Student: How does a binder grip a surface that mixes greasy side chains with charged ones, which are costly to strip of water? The target is a DUF2007 domain-containing protein from Verrucomicrobiota, and the binder is a nanobody, numbered sequentially along its chain.

Target: MITVAECANVDEALMIKSMLAGSGIEALVPDEFTAQNAPPYLFAGRGVRVQVNEDDAQNAREIIASLEIEES

Starting nanobody: QVQLVETGGGLVQTGGSLRLSCKASGRTDDLAVMGWFRQAPGKERDFVAKILIANGRTTYADSVKGRFTISRDNASNMVYLLMNNLKPEDTAVYYCAAVEYYSSRLYYPEAYQYWGQGTQVTVSS

This is the structural model for those sequences.
Amino acid sequence: MITVAECANVDEALMIKSMLAGSGIEALVPDEFTAQNAPPYLFAGRGVRVQVNEDDAQNAREIIASLEIEES
Amino acid sequence: QVQLVETGGGLVQTGGSLRLSCKASGRTDDLAVMGWFRQAPGKERDFVAKILIANGRTTYADSVKGRFTISRDNASNMVYLLMNNLKPEDTAVYYCAAVEYYSSRLYYPEAYQYWGQGTQVTVSS
Repeated sequence: MITVAECANVDEALMIKSMLAGSGIEALVPDEFTAQNAPPYLFAGRGVRVQVNEDDAQNAREIIASLEIEES
Repeated sequence: QVQLVETGGGLVQTGGSLRLSCKASGRTDDLAVMGWFRQAPGKERDFVAKILIANGRTTYADSVKGRFTISRDNASNMVYLLMNNLKPEDTAVYYCAAVEYYSSRLYYPEAYQYWGQGTQVTVSS
């Protein structure tokens, strides 16, 4: 499993996970339940990770890149 | 492990052009985003441009839009920054940066995992 995105919050990460699942890619959000078990992590400033199997990484990146239709 | 090396910096007159190059080597197949930052003396490292590896989409800081072009050669793992119509305000050390995953903070240096040593660009008036 490798990280393909770091999200600002859990809702964004779960949305990406759901989108990947719709395309047949299994994804994990290992930090999904950390807020329930480890309150101090909220001070670390780290993004919420979305992870996929290495074999799916390229396809997952292509799907995620299509969602990043923002300007600088 | 990825190594980035910038080249192409130098001294140029106002209105001139330079092309910066960044060669990526090592485990480059996992890169998701590459970009350029710059740091003027006494200033923070500021975003210049980025390119998404998967689809080639580019994004620019407002201060360089229309003057700078970021591009990538997939075959050579080279990323370029073509800088036209240079101004004294563009004087800085330019850094190539890369990261293996998308982030909500790609306009900030903290989002990037790998950095080159930088190349000086000096624009004389």

Tutor: Buried charges generally need polar partners, and greasy patches need a close fit. Every structure and outcome here is computed, not measured. The starting design, our initial running best, has no reliable pose.

Student: Could D30S, in the binder's CDR1, give a tighter hold? D30 has no dependable contacts yet.

Tutor: No, the predicted hold stays similar, so the edit is dropped. S30 hydrogen-bonds to target R61 through its backbone, which needs no particular side chain.

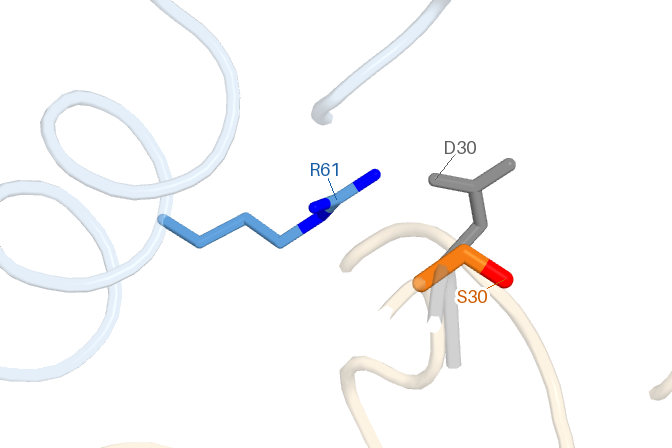
D30S beside target R61, with the old side chain gray, the new one orange and target residues blue. In every panel, a dashed line is a polar contact in that particular model; the text counts only contacts that most of the models share.

Student: Is Y101D bad news for binding? Y101, in CDR3, also lacks known partners.

Tutor: Yes, predicted binding suffers, and Y101 stays. The pose remains uncertain, so contacts cannot explain it, though an acidic target may repel another carboxylate.

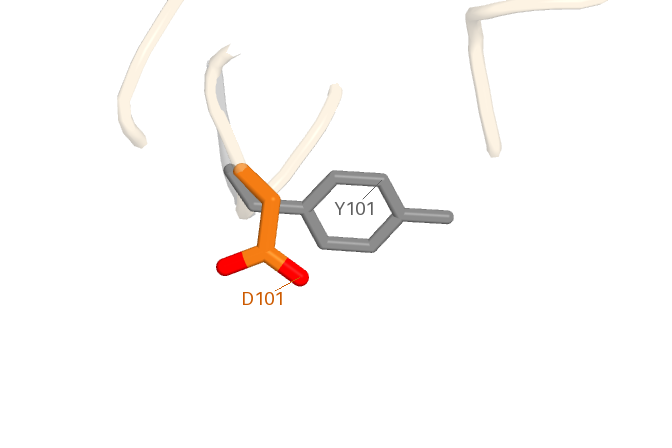
Y101D, with the old binder laid onto the new pose and no target residue close enough to draw.

Student: Assume A32Y, at a CDR1 alanine with no established contacts. Is binding predicted to drop?

Tutor: No, it is predicted to rise sharply, making this the running best. Y32 lies against target helix residues R61, I64, A65 and E68, hydrogen-bonding to E68 and the A65 backbone. A broad ring with a polar tip probably suits this mixed surface.

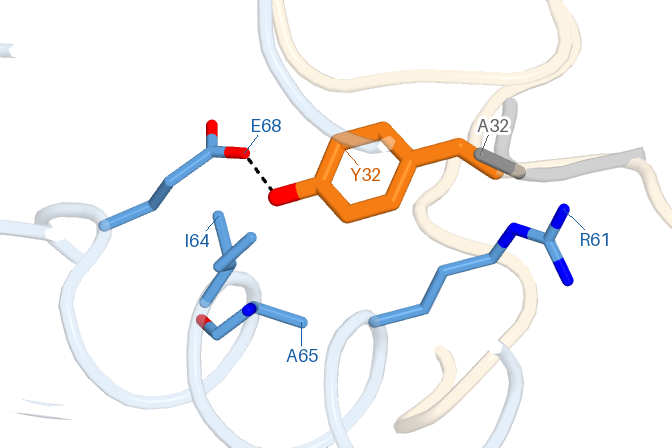
A32Y with target R61, I64, A65 and E68.

Student: In CDR2, R57 rests against target E70. After R57Y, does the binder attach better?

Tutor: No, about as before in the prediction, so R57 stays. Y57 contacts target I69 and S72, hydrogen-bonding to S72, but binder Y32 loses its bond to the A65 backbone. Gain and loss may cancel.

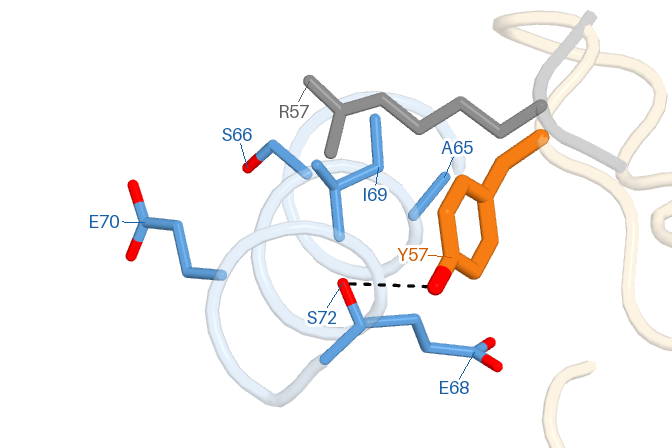
R57Y with target I69, E70 and S72.

Student: CDR3's S104 pairs backbones with target E6, touches C7 and A8, and hydrogen-bonds to the A8 backbone. Could S104G tighten the hold?

Tutor: No, the modelled hold is looser, and serine stays. G104 only grazes E6, although binder Y101 gains contact with target A5. Glycine's flexibility and missing hydroxyl probably weaken the pairing along the target's strand.

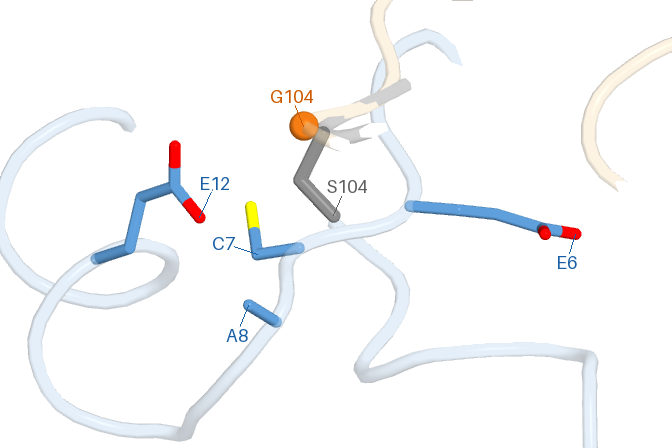
S104G with target E6, C7 and A8.

Student: CDR3's Y102 pairs backbones with target V4 and E6, contacts A5, E12, I16, I64 and E68, and hydrogen-bonds to E12. Is Y102I bad news?

Tutor: Yes, predicted binding suffers badly, so Y102 stays. No reliable pose survives. Isoleucine is greasy too, but presumably cannot both span the space between strand and helices and reach E12 with a hydrogen bond.

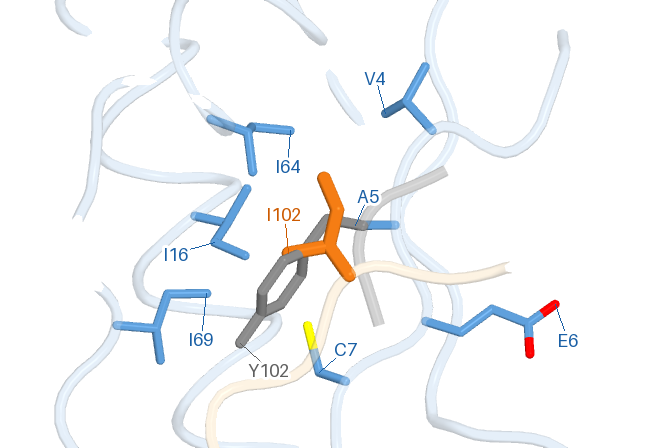
Y102I with target V4, A5, I16 and I64.

Student: Y101 now lies against target T3, V4 and E6, hydrogen-bonding to E6. Assume Y101H: is binding predicted to drop?

Tutor: No, it is predicted to rise, giving a new running best. H101 keeps the same partners and the bond, so contacts do not explain the gain. A compact ring that can donate a hydrogen bond may suit E6, whereas aspartate would repel it.

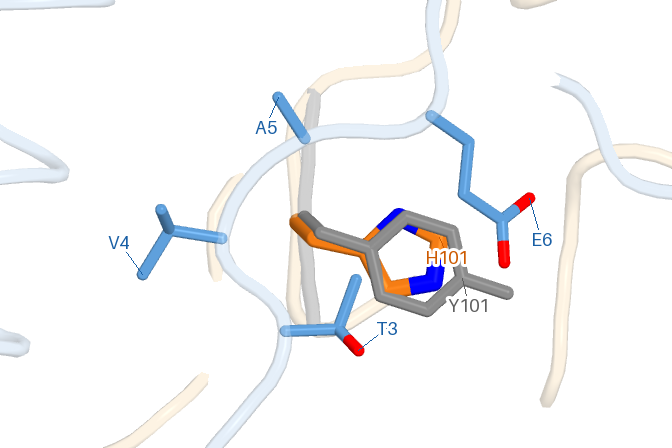
Y101H with target T3, V4 and E6.

Student: In CDR3, S103 brushes target E6 and Y107 rests on target E71. With S103Y and Y107D together, does the binder attach better?

Tutor: No, it is predicted to attach far less well, and both are dropped. Y103 settles against E6, binder H101 reaches target A5, and binder S104 bonds to target E12, but D107 has no stable partner. Crowding at 103 or an acid near E71 could be responsible; the pair cannot tell us which.

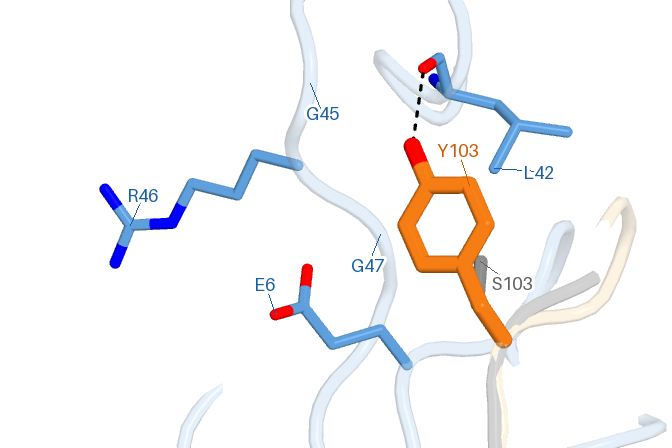
S103Y with target E6, L42 and R46.

Student: R57 now hydrogen-bonds to the target backbone at A65 and E68, while CDR3's L106 grazes E68. Could R57Y plus L106W tighten the hold?

Tutor: Yes, a tighter hold is predicted, and both join the running best. Y57 again contacts I69 and S72, bonding to S72, while W106 has no lasting target contact. R57Y alone was neutral, but that was before Y101H, so neither edit can claim the credit.

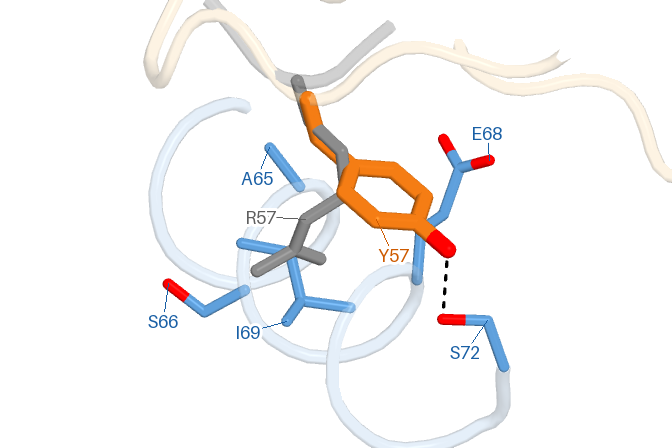
R57Y with target A65, E68, I69 and S72.

Student: D30 now makes a salt bridge and a backbone hydrogen bond with target R61, and Y32 holds the helix from R61 to E68. Is D30W with Y32I bad news?

Tutor: Yes, predicted binding suffers greatly, and neither is kept. The pose becomes uncertain. Losing Y32's ring and hydroxyl is a plausible cause, given A32Y, but the salt bridge goes too, so the blame cannot be divided.

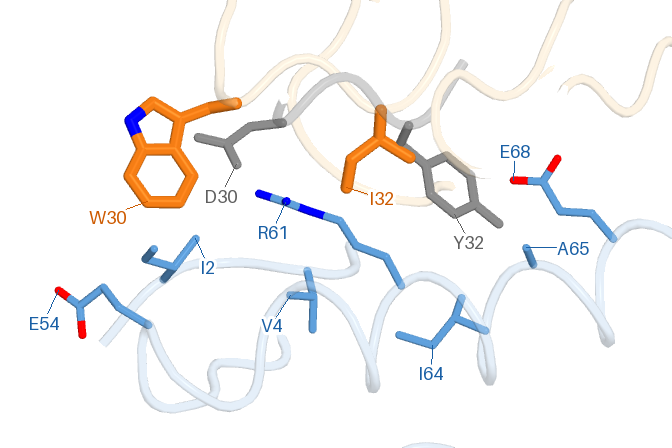
Y32I and D30W with target R61, I64, A65 and E68.

Student: CDR3's R105 makes only glancing contact with target A8. Assume R105I: is binding predicted to drop?

Tutor: No, it is predicted to stay level, and R105 remains. I105 finds no steady partner, though binder S104 gains a bond to target E12. The arginine's charge seems to contribute little.

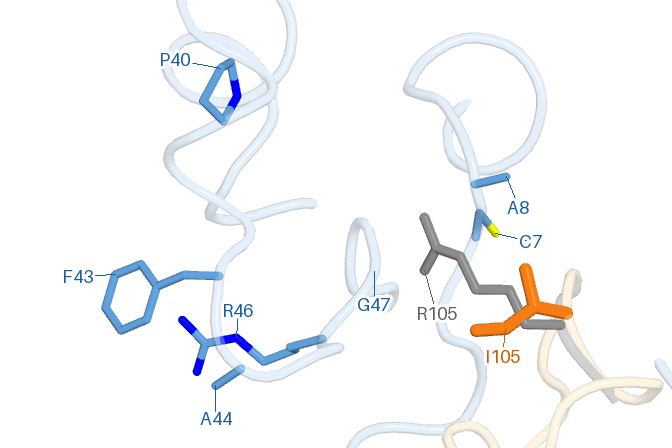
R105I with target A8 and F43.

Student: CDR2's L52 sits against target A65 and E68. After L52N, does the binder attach better?

Tutor: No, far less well in the prediction, so leucine stays. N52 hardly reaches either residue. Binder D30 loses its backbone bond to R61, Y32 its contact with I64, and A54 its contact with target E62, although S104 bonds to E12. Leucine's nonpolar bulk probably seats both CDR1 and CDR2 on the helix.

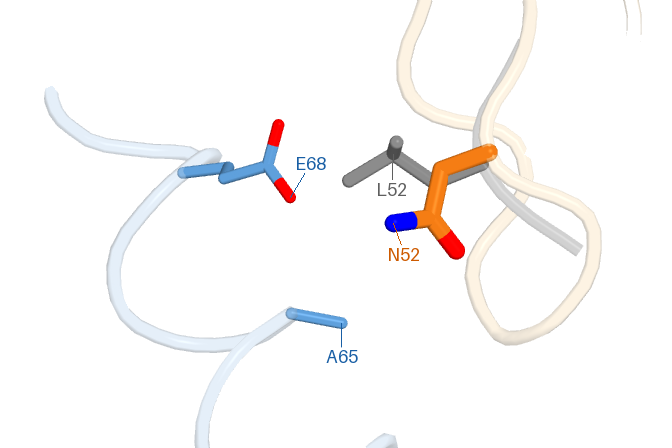
L52N with target A65 and E68.

Student: CDR1's D29 just brushes target Q58. Could D29S tighten the hold?

Tutor: No, the computed hold stays similar, and D29 remains. Serine brushes Q58 too, suggesting that charge matters little at this rim.

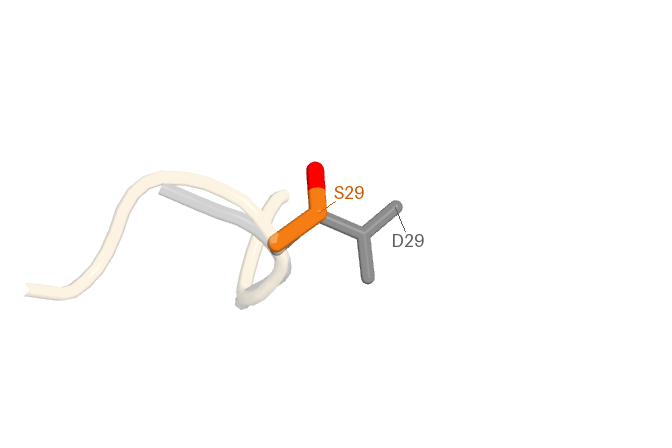
D29S, with no target residue close enough to draw.

Student: Back at R105, with its light touch on target A8, is R105G bad news?

Tutor: No, the predicted news is neutral, and the edit is left out. G105 grazes target F43, binder Y108 leans on F43, and S104 bonds to E12. Added contacts evidently need not bring improvement.

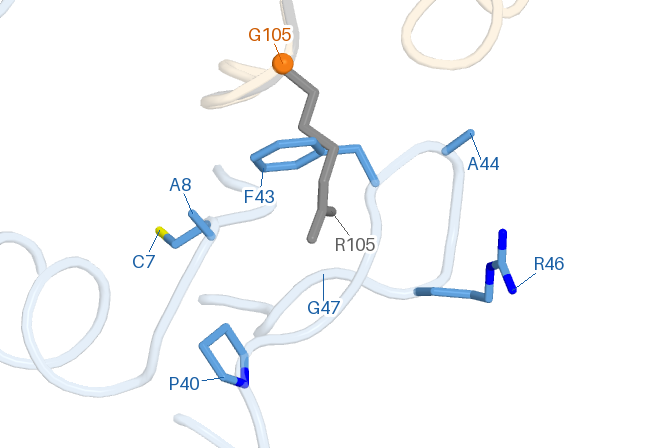
R105G with target A8 and F43.

Student: CDR3's Y108 has no steady target contact in the running best. Assume Y108S: is binding predicted to drop?

Tutor: No, it is predicted to stay level, and Y108 remains. Serine finds no partner either, so the ring is probably dispensable here.

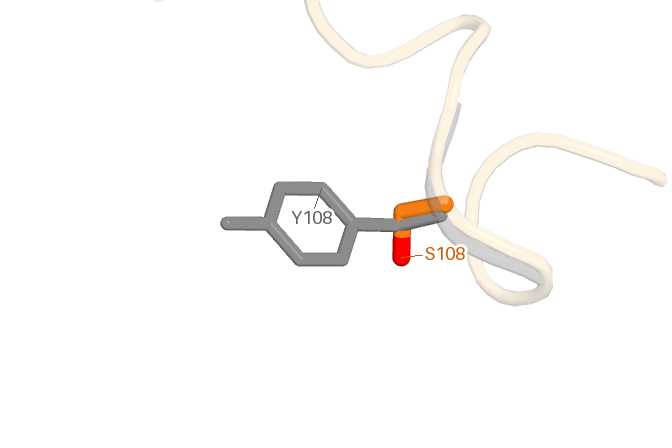
Y108S, with no target residue close enough to draw.

Student: CDR3's V99 also lacks a stable target partner. After V99A, does the binder attach better?

Tutor: No, it is expected to attach about as before, so V99 stays. Alanine makes no lasting contact either, and trimming the side chain apparently leaves the interface undisturbed.

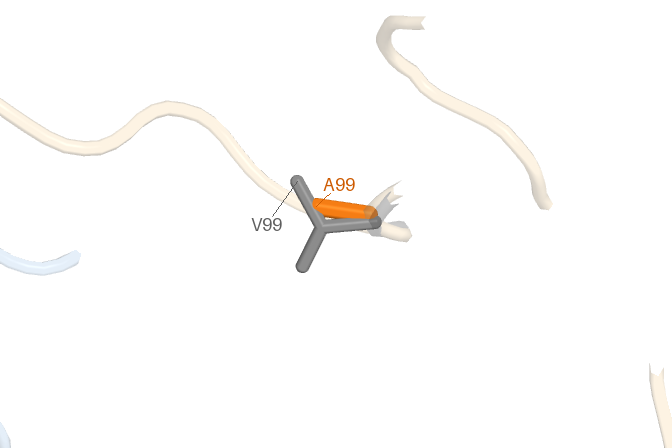
V99A, with no target residue close enough to draw.

Student: Which design comes out best overall?

Tutor: The one carrying A32Y, Y101H, R57Y and L106W. It has a confident modelled interface and is predicted to bind far better than the start.

Its sequence: QVQLVETGGGLVQTGGSLRLSCKASGRTDDLYVMGWFRQAPGKERDFVAKILIANGYTTYADSVKGRFTISRDNASNMVYLLMNNLKPEDTAVYYCAAVEHYSSRWYYPEAYQYWGQGTQVTVSS

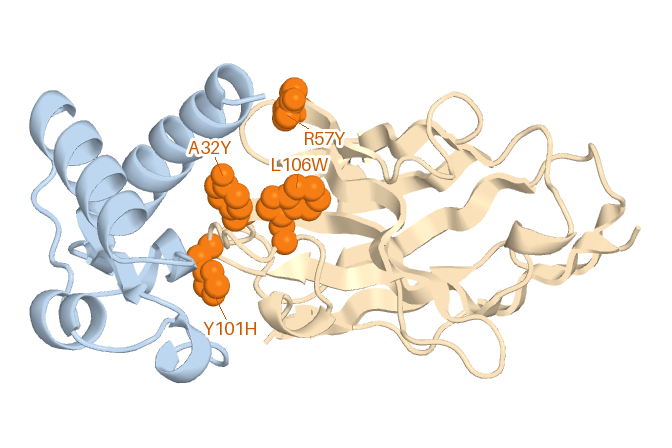
The final complex, with the target pale blue, the binder pale orange and side chains that differ from the start as orange spheres.

Student: So what does this target want from a binder?

Tutor: The predictions favor gripping its helix and strand together. On the helix, they favor tyrosine at binder position 32, for its ring and hydrogen bonds, and nonpolar leucine at 52. Around these, binder D30 and K50 form salt bridges with target R61 and E68, and Y57 covers I69 and S72, though their individual worth is unsettled.

Along the strand, they favor histidine at binder 101 beside target E6, tyrosine at 102 reaching E12 and the greasy I16 and I64, and serine at 104 to continue the backbone pairing. Binder positions 29, 99, 105 and 108 tolerate the edits tried.

The predictions argue against aspartate at 101, isoleucine at 102, glycine at 104 and asparagine at 52, and against the pairs S103Y with Y107D and D30W with Y32I.